# Designing a minibinder against an SgcJ/EcaC family oxidoreductase

The target was an SgcJ/EcaC family oxidoreductase from a Saprospiraceae bacterium.

Target sequence: MIKSTVIILLSIFPLTGSVAQSEPGGSKADRKDIRDLVGDYQKAREDSDSLQLLSLLTDDADQLVSSGEWRKGKEELVKGMQRSSRNNEGRRSIEVEQIRFVGKAVAIADARYTISGNDPDSARRMWSTFICQRIDENWRIAAIRNMLPARPGN

Starting binder: MKKKKKEKKESDVYYRIAVDSLEDLKKGKVKNYKKVLKEVLNFLRAMPADEEKKKELAKKIIEFLKQ

Predicted complex (target, then binder):
């Protein structure tokens, strides 16, 4: 006669509820999220949308500008971006070339960053590395490192 | 306590950037005028209704719209 040790079928079959865990780093969804984050950054820079820029950054985000200026904290970073936009007018294009994950919560996106006007021969071309951090299931920019390549020797 | 102080600091940062954005709008330094104005208005709506900074920002926006 079977008794109170009834099968715990509920523990086996009804796996319900939302998955609280983040996906493993490097998933297709993560890569899309990183590209979208950088794209949102590019558009906010192009639009001069400082409030959007602020929302894309971690609180302690910093930027090392190709001039060597180090902007520490998201408020100073956004203010510095406004100054840089005034000094380097033109269309901004940021094209992510590589994404590498460091564990589940950190991504490194290396992008080609171009500021151009009507004359493509005068375009300013640099690398921008975005260090992205997952915080509460959302990706934000934690660091930006810009490098203006030295003119190559021929 | 600590959380509430951090939230006040965060709100103060957004407020200062919103004011800067409105000044840029006044000076014509904004490429996407409609988007930036919308973001400033959205921030105003998200602020607590009885906060003195909300009244100050609303006044600044009204002054901008009158020019």
């Amino acid at each position: 006669m079977i008794k109170s040790t009834v099968i715990i079928l509920l523990s086996i079959f009804p796996l319900t509820g939302s998955v609280a865990q983040s996906e493993p780093g490097g998933s297709k969804a993560d890569r899309k999220d990183i590209r979208d984050l950088v794209g949102d950054y590019q558009k906010a820079r192009e639009d001069s949308d400082s409030l959007q820029l602020l929302s894309l950054l971690t609180d302690d985000a910093d930027q090392l500008v190709s001039s060597g200026e180090w902007r520490k904290g998201k408020e100073e970073l956004v203010k510095g971006m406004q100054r840089s936009s005034r000094n380097n007018e033109g269309r901004r294009s940021i094209e992510v070339e590589q994404i590498r994950f460091v564990g589940k919560a950190v991504a490194i996106a290396d992008a080609r960053y171009t500021i151009s006007g009507n004359d493509p021969d005068s375009a300013r071309r640099m690398w921008s590395t975005f260090i992205c951090q997952r915080i509460d299931e959302n990706w934000r920019i934690a660091a930006i490192r810009n490098m203006l390549p030295a003119r190559p020797g021929n | 306590m600590k959380k509430k102080k951090k939230e006040k600091k965060e709100s103060d940062v957004y407020y200062r950037i919103a004011v800067d954005s409105l000044e840029d709008l006044k000076k014509g330094k904004v490429k996407n005028y409609k988007k930036v104005l919308k973001e400033v208005l959205n921030f105003l709506r998200a602020m607590p209704a009885d906060e003195e900074k909300k009244k100050e920002l609303a006044k600044k926006i009204i002054e901008f719209l009158k020019q």

All structures here were predicted by computer, and all outcomes were calculated from the modelled interfaces rather than measured.

## Helix 1 and the scaffold behind it

The first design made the mutation A18M in the binder's helix 1, where the alanine had no stable contact with the target. It ranked far worse than the start. The binder could no longer be placed on the target with confidence. Lost contacts at A18 cannot explain this, but the long methionine may have disturbed the binder's own packing.

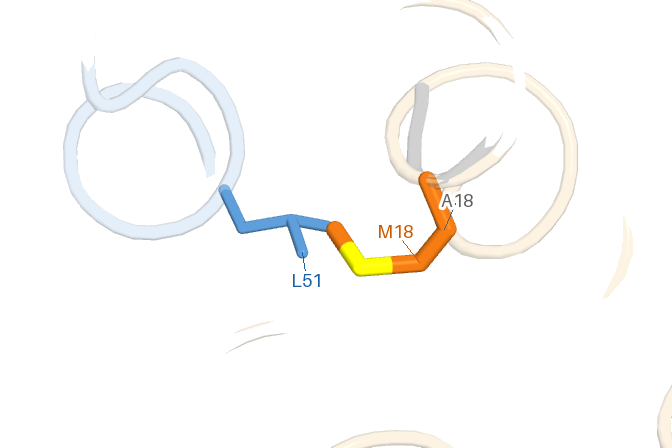
A18M laid onto the earlier design's pose near target L51, with the old side chain in gray, the new one in orange and the target in blue. Only one of the repeated predictions is pictured each time, with dashes for its possible hydrogen bonds; the text follows the consensus of the predictions, so the two can differ.

Next door, I17T changed an isoleucine that lay against target L54, E75, V78 and K79. The modelled interaction got much weaker, and the start remained the running best. No reliable binding mode emerged, probably because the smaller, more polar threonine could not cover a surface made of hydrophobic side chains and the carbon stems of charged ones.

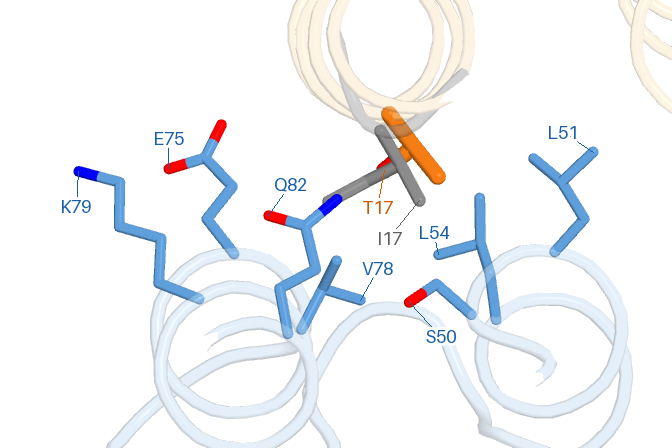
I17T among target S50, L51, L54, E75, V78, K79 and Q82.

I62E put a charge on binder helix 3, replacing an isoleucine that did not engage the target. This design came out ahead in the prediction and became the running best. E62 made no lasting contact either, but binder S21 gained a hydrogen bond to target Q82. The benefit was presumably indirect, perhaps a shift in how the helices sat together.

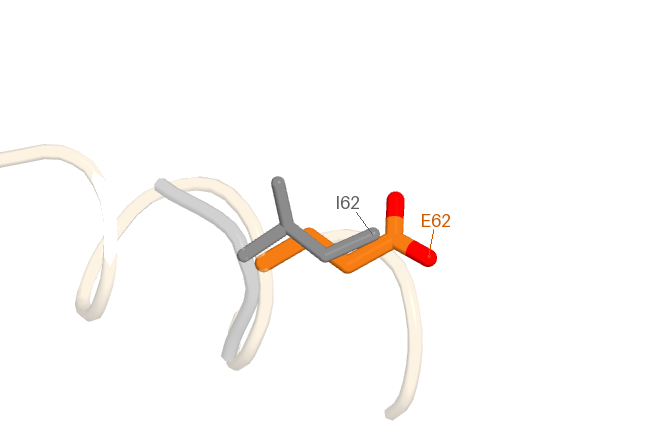
I62E, with the old binder laid onto the new pose and no target residue near enough to draw.

V13I lengthened a helix 1 side chain that rested on target L54 and E75. The mutation was expected to enhance affinity and was carried forward with I62E. I13 touched the same residues, while binder D20 lost its packing against target K79. The extra carbon may simply have filled the existing site more snugly.

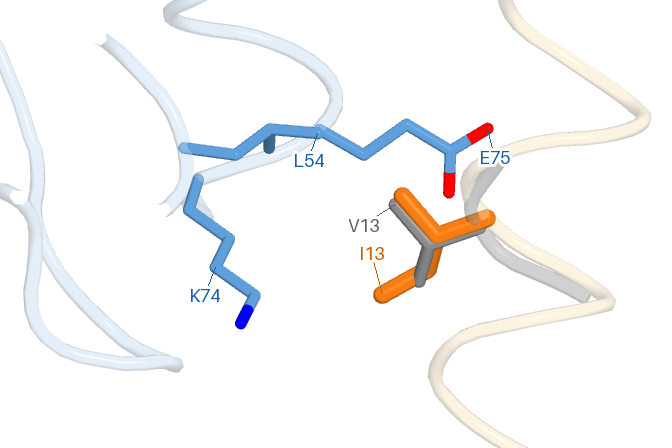
V13I beside target L54, K74 and E75.

## Charged positions on helix 1

E10Q neutralized a binder glutamate that formed a salt bridge with target K74 while lying close to the like-charged D59. The design fell far behind the running best in the prediction. Q10 found no steady partner, and binder K35 lost its contact with target S48. In this arrangement, the attraction to K74 apparently outweighed any repulsion from D59.

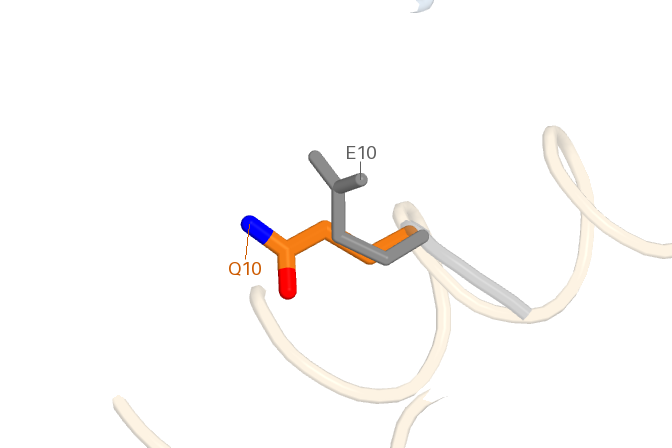
E10Q, with the old binder laid onto the new pose and no target residue within drawing range.

R16E reversed the charge of a binder arginine that lay along target E75 and formed a salt bridge with it. The result was a poorer predicted binder. E16 still touched E75, but now set acid against acid, the likely source of the penalty. Elsewhere, binder K8 picked up a salt bridge to E75, and binder D20 exchanged its salt bridge with target K79 for plain packing.

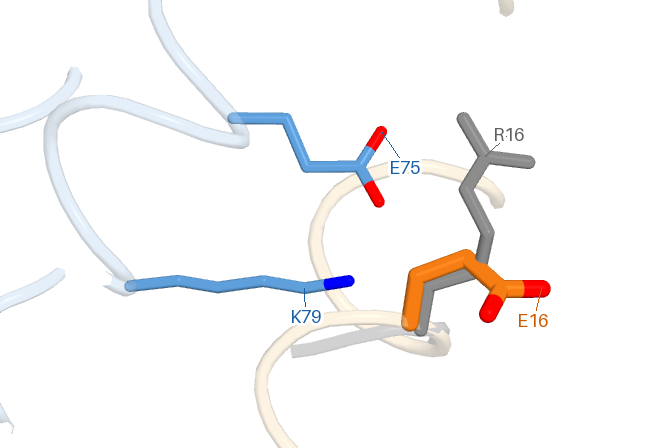
R16E with target E75 and K79.

## Helix 2 around target L51

R45E reversed a charge on binder helix 2, at a position with no persistent target contact. The ranking was essentially unchanged, and the mutation was not kept. E45 also stayed clear of the target, which suggests that charge mattered little without a partner across the interface.

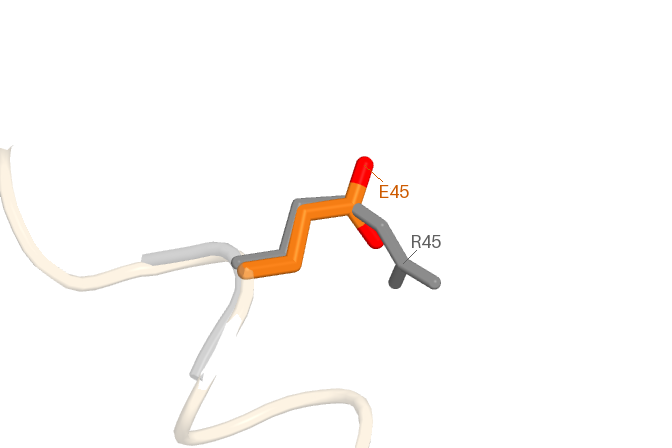
R45E, with no target residue close enough to show.

N42I replaced a binder asparagine that only grazed target L51. This design ranked worse, even though I42 made fuller contact with L51. Binder D20 again traded its salt bridge with target K79 for packing, and binder K35 went from packing against target S48 to hydrogen bonding with it. The branched side chain may have nudged the binder, at a cost greater than the local gain.

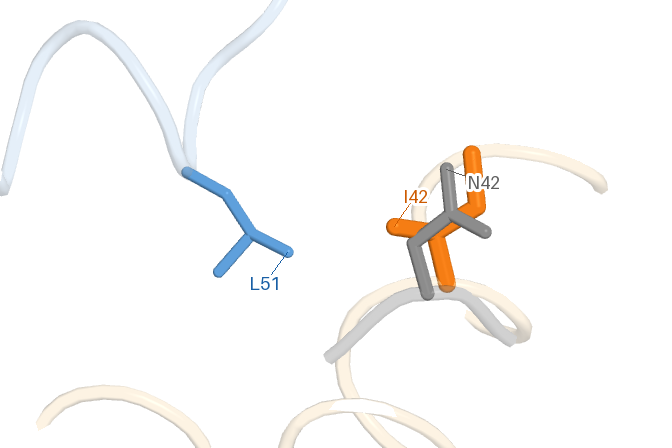
N42I next to target L51.

A46D substituted aspartate for a binder alanine that sat directly against target L51. It was expected to reduce affinity sharply. The prediction gave no dependable placement for the binder, plausibly because a carboxylate pressed against a leucine gives up water and gains no polar partner.

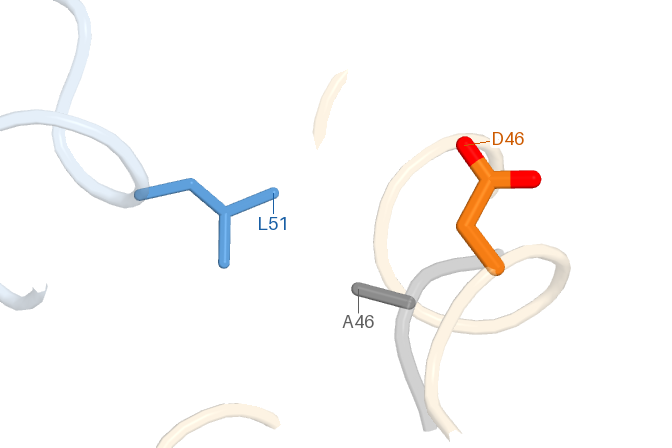
A46D laid onto the earlier design's pose, with target L51.

N42F returned to the binder asparagine at the edge of target L51, this time with an aromatic ring. It came out far behind in the prediction, and its position on the target was uncertain. Taken with N42I, this suggests that position 42 had little room for hydrophobic bulk, despite the nearby leucine.

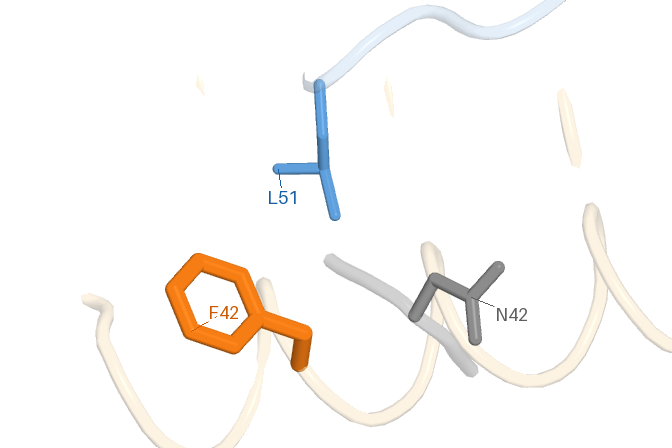
N42F alongside target L51.

## The patch around target L54 and its rim

I17A trimmed to a methyl group the binder isoleucine that spanned target L54, E75, V78 and K79. The design was a much poorer predicted binder. As with threonine, no convincing complex was found. Since alanine adds no polar group, the two results together point to the loss of hydrophobic bulk as the shared cause.

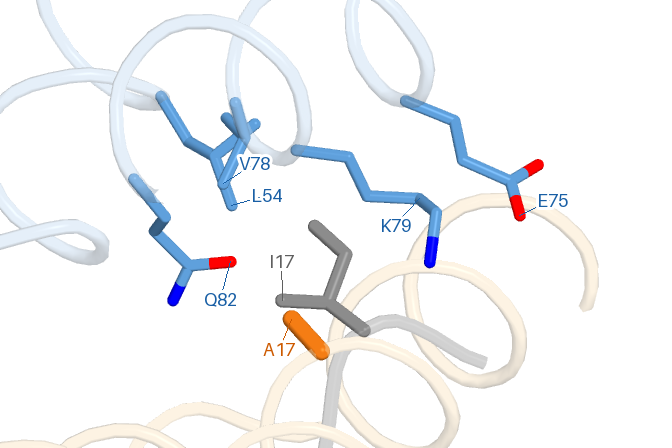
I17A facing target L54, E75, V78, K79 and Q82.

F43Y added a hydroxyl to a helix 2 ring that contacted target S50, L51 and L54. The modelled interaction weakened greatly. Y43 kept S50 and L51 but lost L54, the salt bridge from binder D20 to target K79 disappeared, and binder K35 gained a hydrogen bond to target S48. The site probably could not accommodate a longer, more polar side chain without rearranging.

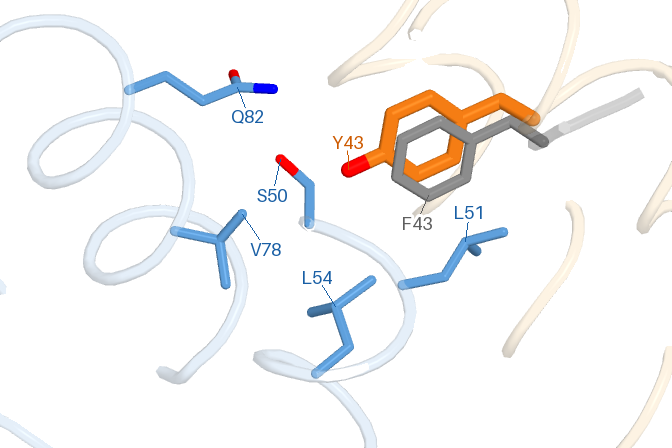
F43Y with target S50, L51, L54, V78 and Q82.

E10F placed an aromatic ring at the binder glutamate that paired with target K74 near D59. It ranked far below the running best, which still carried only I62E+V13I. The docking was too uncertain to read contacts from. As with E10Q, removing the charge that paired with K74 is a reasonable explanation.

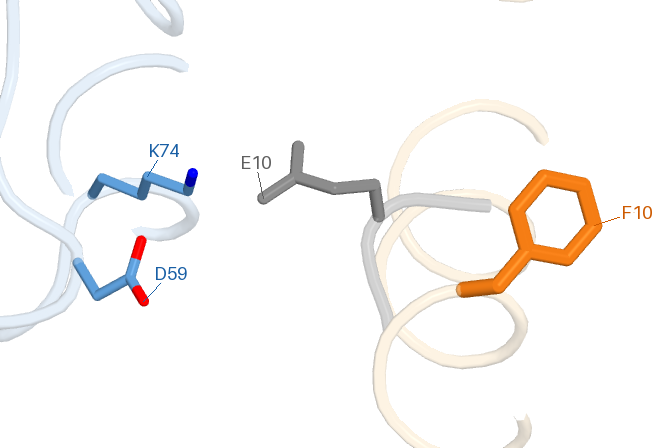
E10F laid onto the earlier design's pose, with target D59 and K74.

F43L exchanged the binder ring lying against target S50, L51 and L54 for a smaller aliphatic side chain. The modelled interaction got stronger, and this design became the running best. L43 touched S50 and L51, and binder D20 gained a salt bridge with target R83. Binder E10 no longer met target K74 or D59, and binder I17 lost contact with target E75.

Leucine and tyrosine both gave up L54, so that contact cannot explain their opposite outcomes. More likely, the compact, nonpolar leucine let the binder settle a little differently, toward R83 and away from K74.

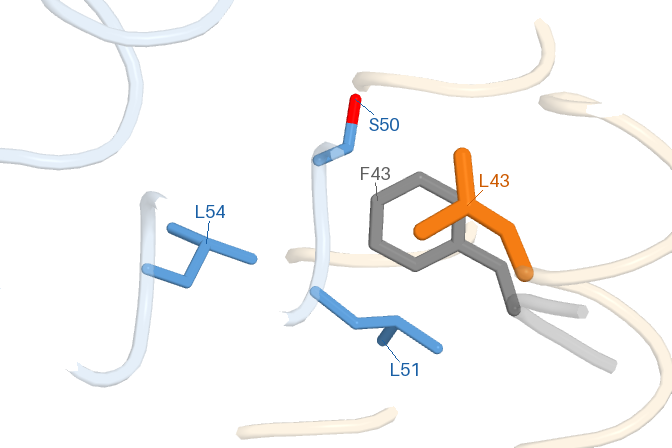
F43L against target S50, L51 and L54.

E10Q was then made in the new running best, where the binder glutamate had no steady target partner. The design came out level in the prediction and was not carried forward. Q10 made no stable contact either. The same mutation had been very costly earlier, which supports the inference that the charge mattered only while it reached target K74.

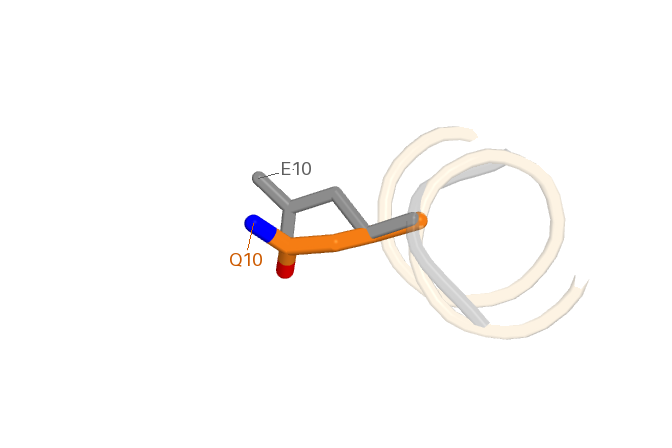
E10Q, with no target residue near enough to be drawn.

## The polar contacts around target Q82 and R86

S21Q lengthened a helix 1 serine that by now hydrogen bonded to target R86. Predicted affinity stayed about the same, and the serine was retained. Q21 leaned on target Q82 instead, while R86 gained a salt bridge with binder D20 and lost the one with binder E39. These exchanges seem to have roughly cancelled.

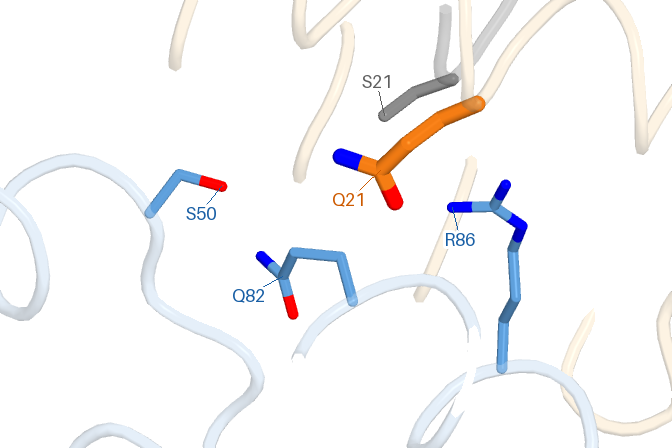
S21Q with target S50, Q82 and R86.

E39L replaced a helix 2 glutamate that lay against target S50, hydrogen bonded to S50 and Q82, and formed a salt bridge with R86. The design ranked far worse. L39 kept only the packing against S50. Binder D20 lost its salt bridge with target R83, binder L43 lost contact with S50, and binder S21 moved its hydrogen bond from R86 to Q82. The carboxylate had probably held together a polar network that leucine could not support.

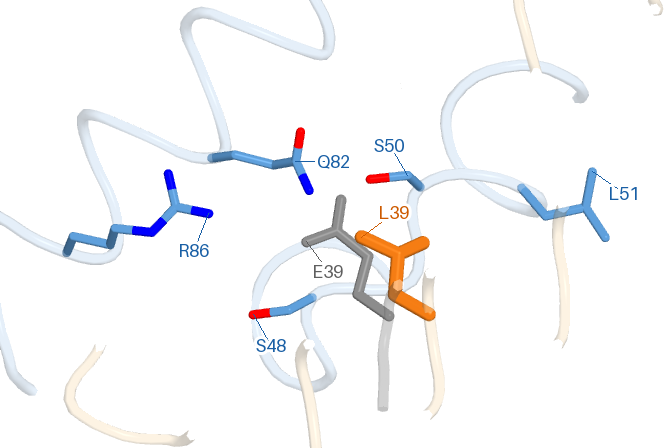
E39L among target S48, S50, L51, Q82 and R86.

## The interface as a whole

The best design overall was I62E+V13I+F43L. It ranked far better than the start, and its interface was predicted with confidence.

Final binder: MKKKKKEKKESDIYYRIAVDSLEDLKKGKVKNYKKVLKEVLNLLRAMPADEEKKKELAKKIEEFLKQ

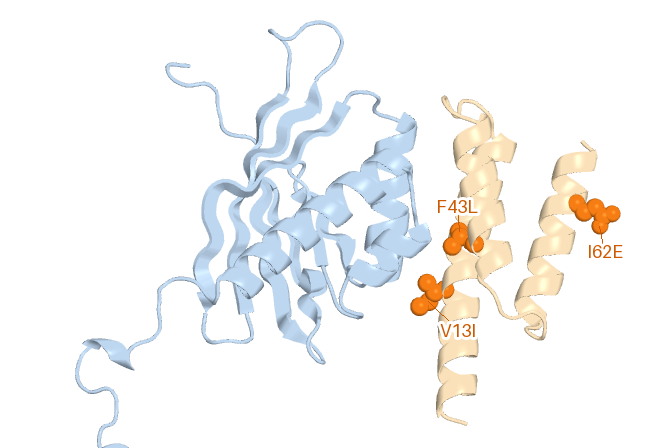
The final complex, with the target in pale blue, the binder in pale orange and the side chains changed by I62E+V13I+F43L as orange spheres.

The predictions favored a closely fitted hydrophobic face over target L51, L54 and V78. On binder helix 1, that meant the full bulk of isoleucine at 17 and isoleucine over valine at 13, with the untested Y14 also covering L51 and L54. On helix 2, leucine was preferred to either aromatic at 43, and alanine to aspartate at 46.

Around that face, the predictions favored complementary charges, above all binder E39 facing target S50, Q82 and R86, and also binder R16 facing target E75. Binder D20 and D24 paired with target R83 and R86 respectively, though neither was mutated. An acid at binder position 10 was favored only when it could reach target K74, while positions 21 and 45 tolerated the changes tried, and glutamate at 62 helped from outside the interface.

The changes to avoid in the binder, according to these models, were shrinking I17, enlarging A18 to methionine, adding hydrophobic bulk at 42, putting a hydroxyl on the ring at 43 or an acid at 46, reversing the charge at 16 and removing the carboxylate at 39.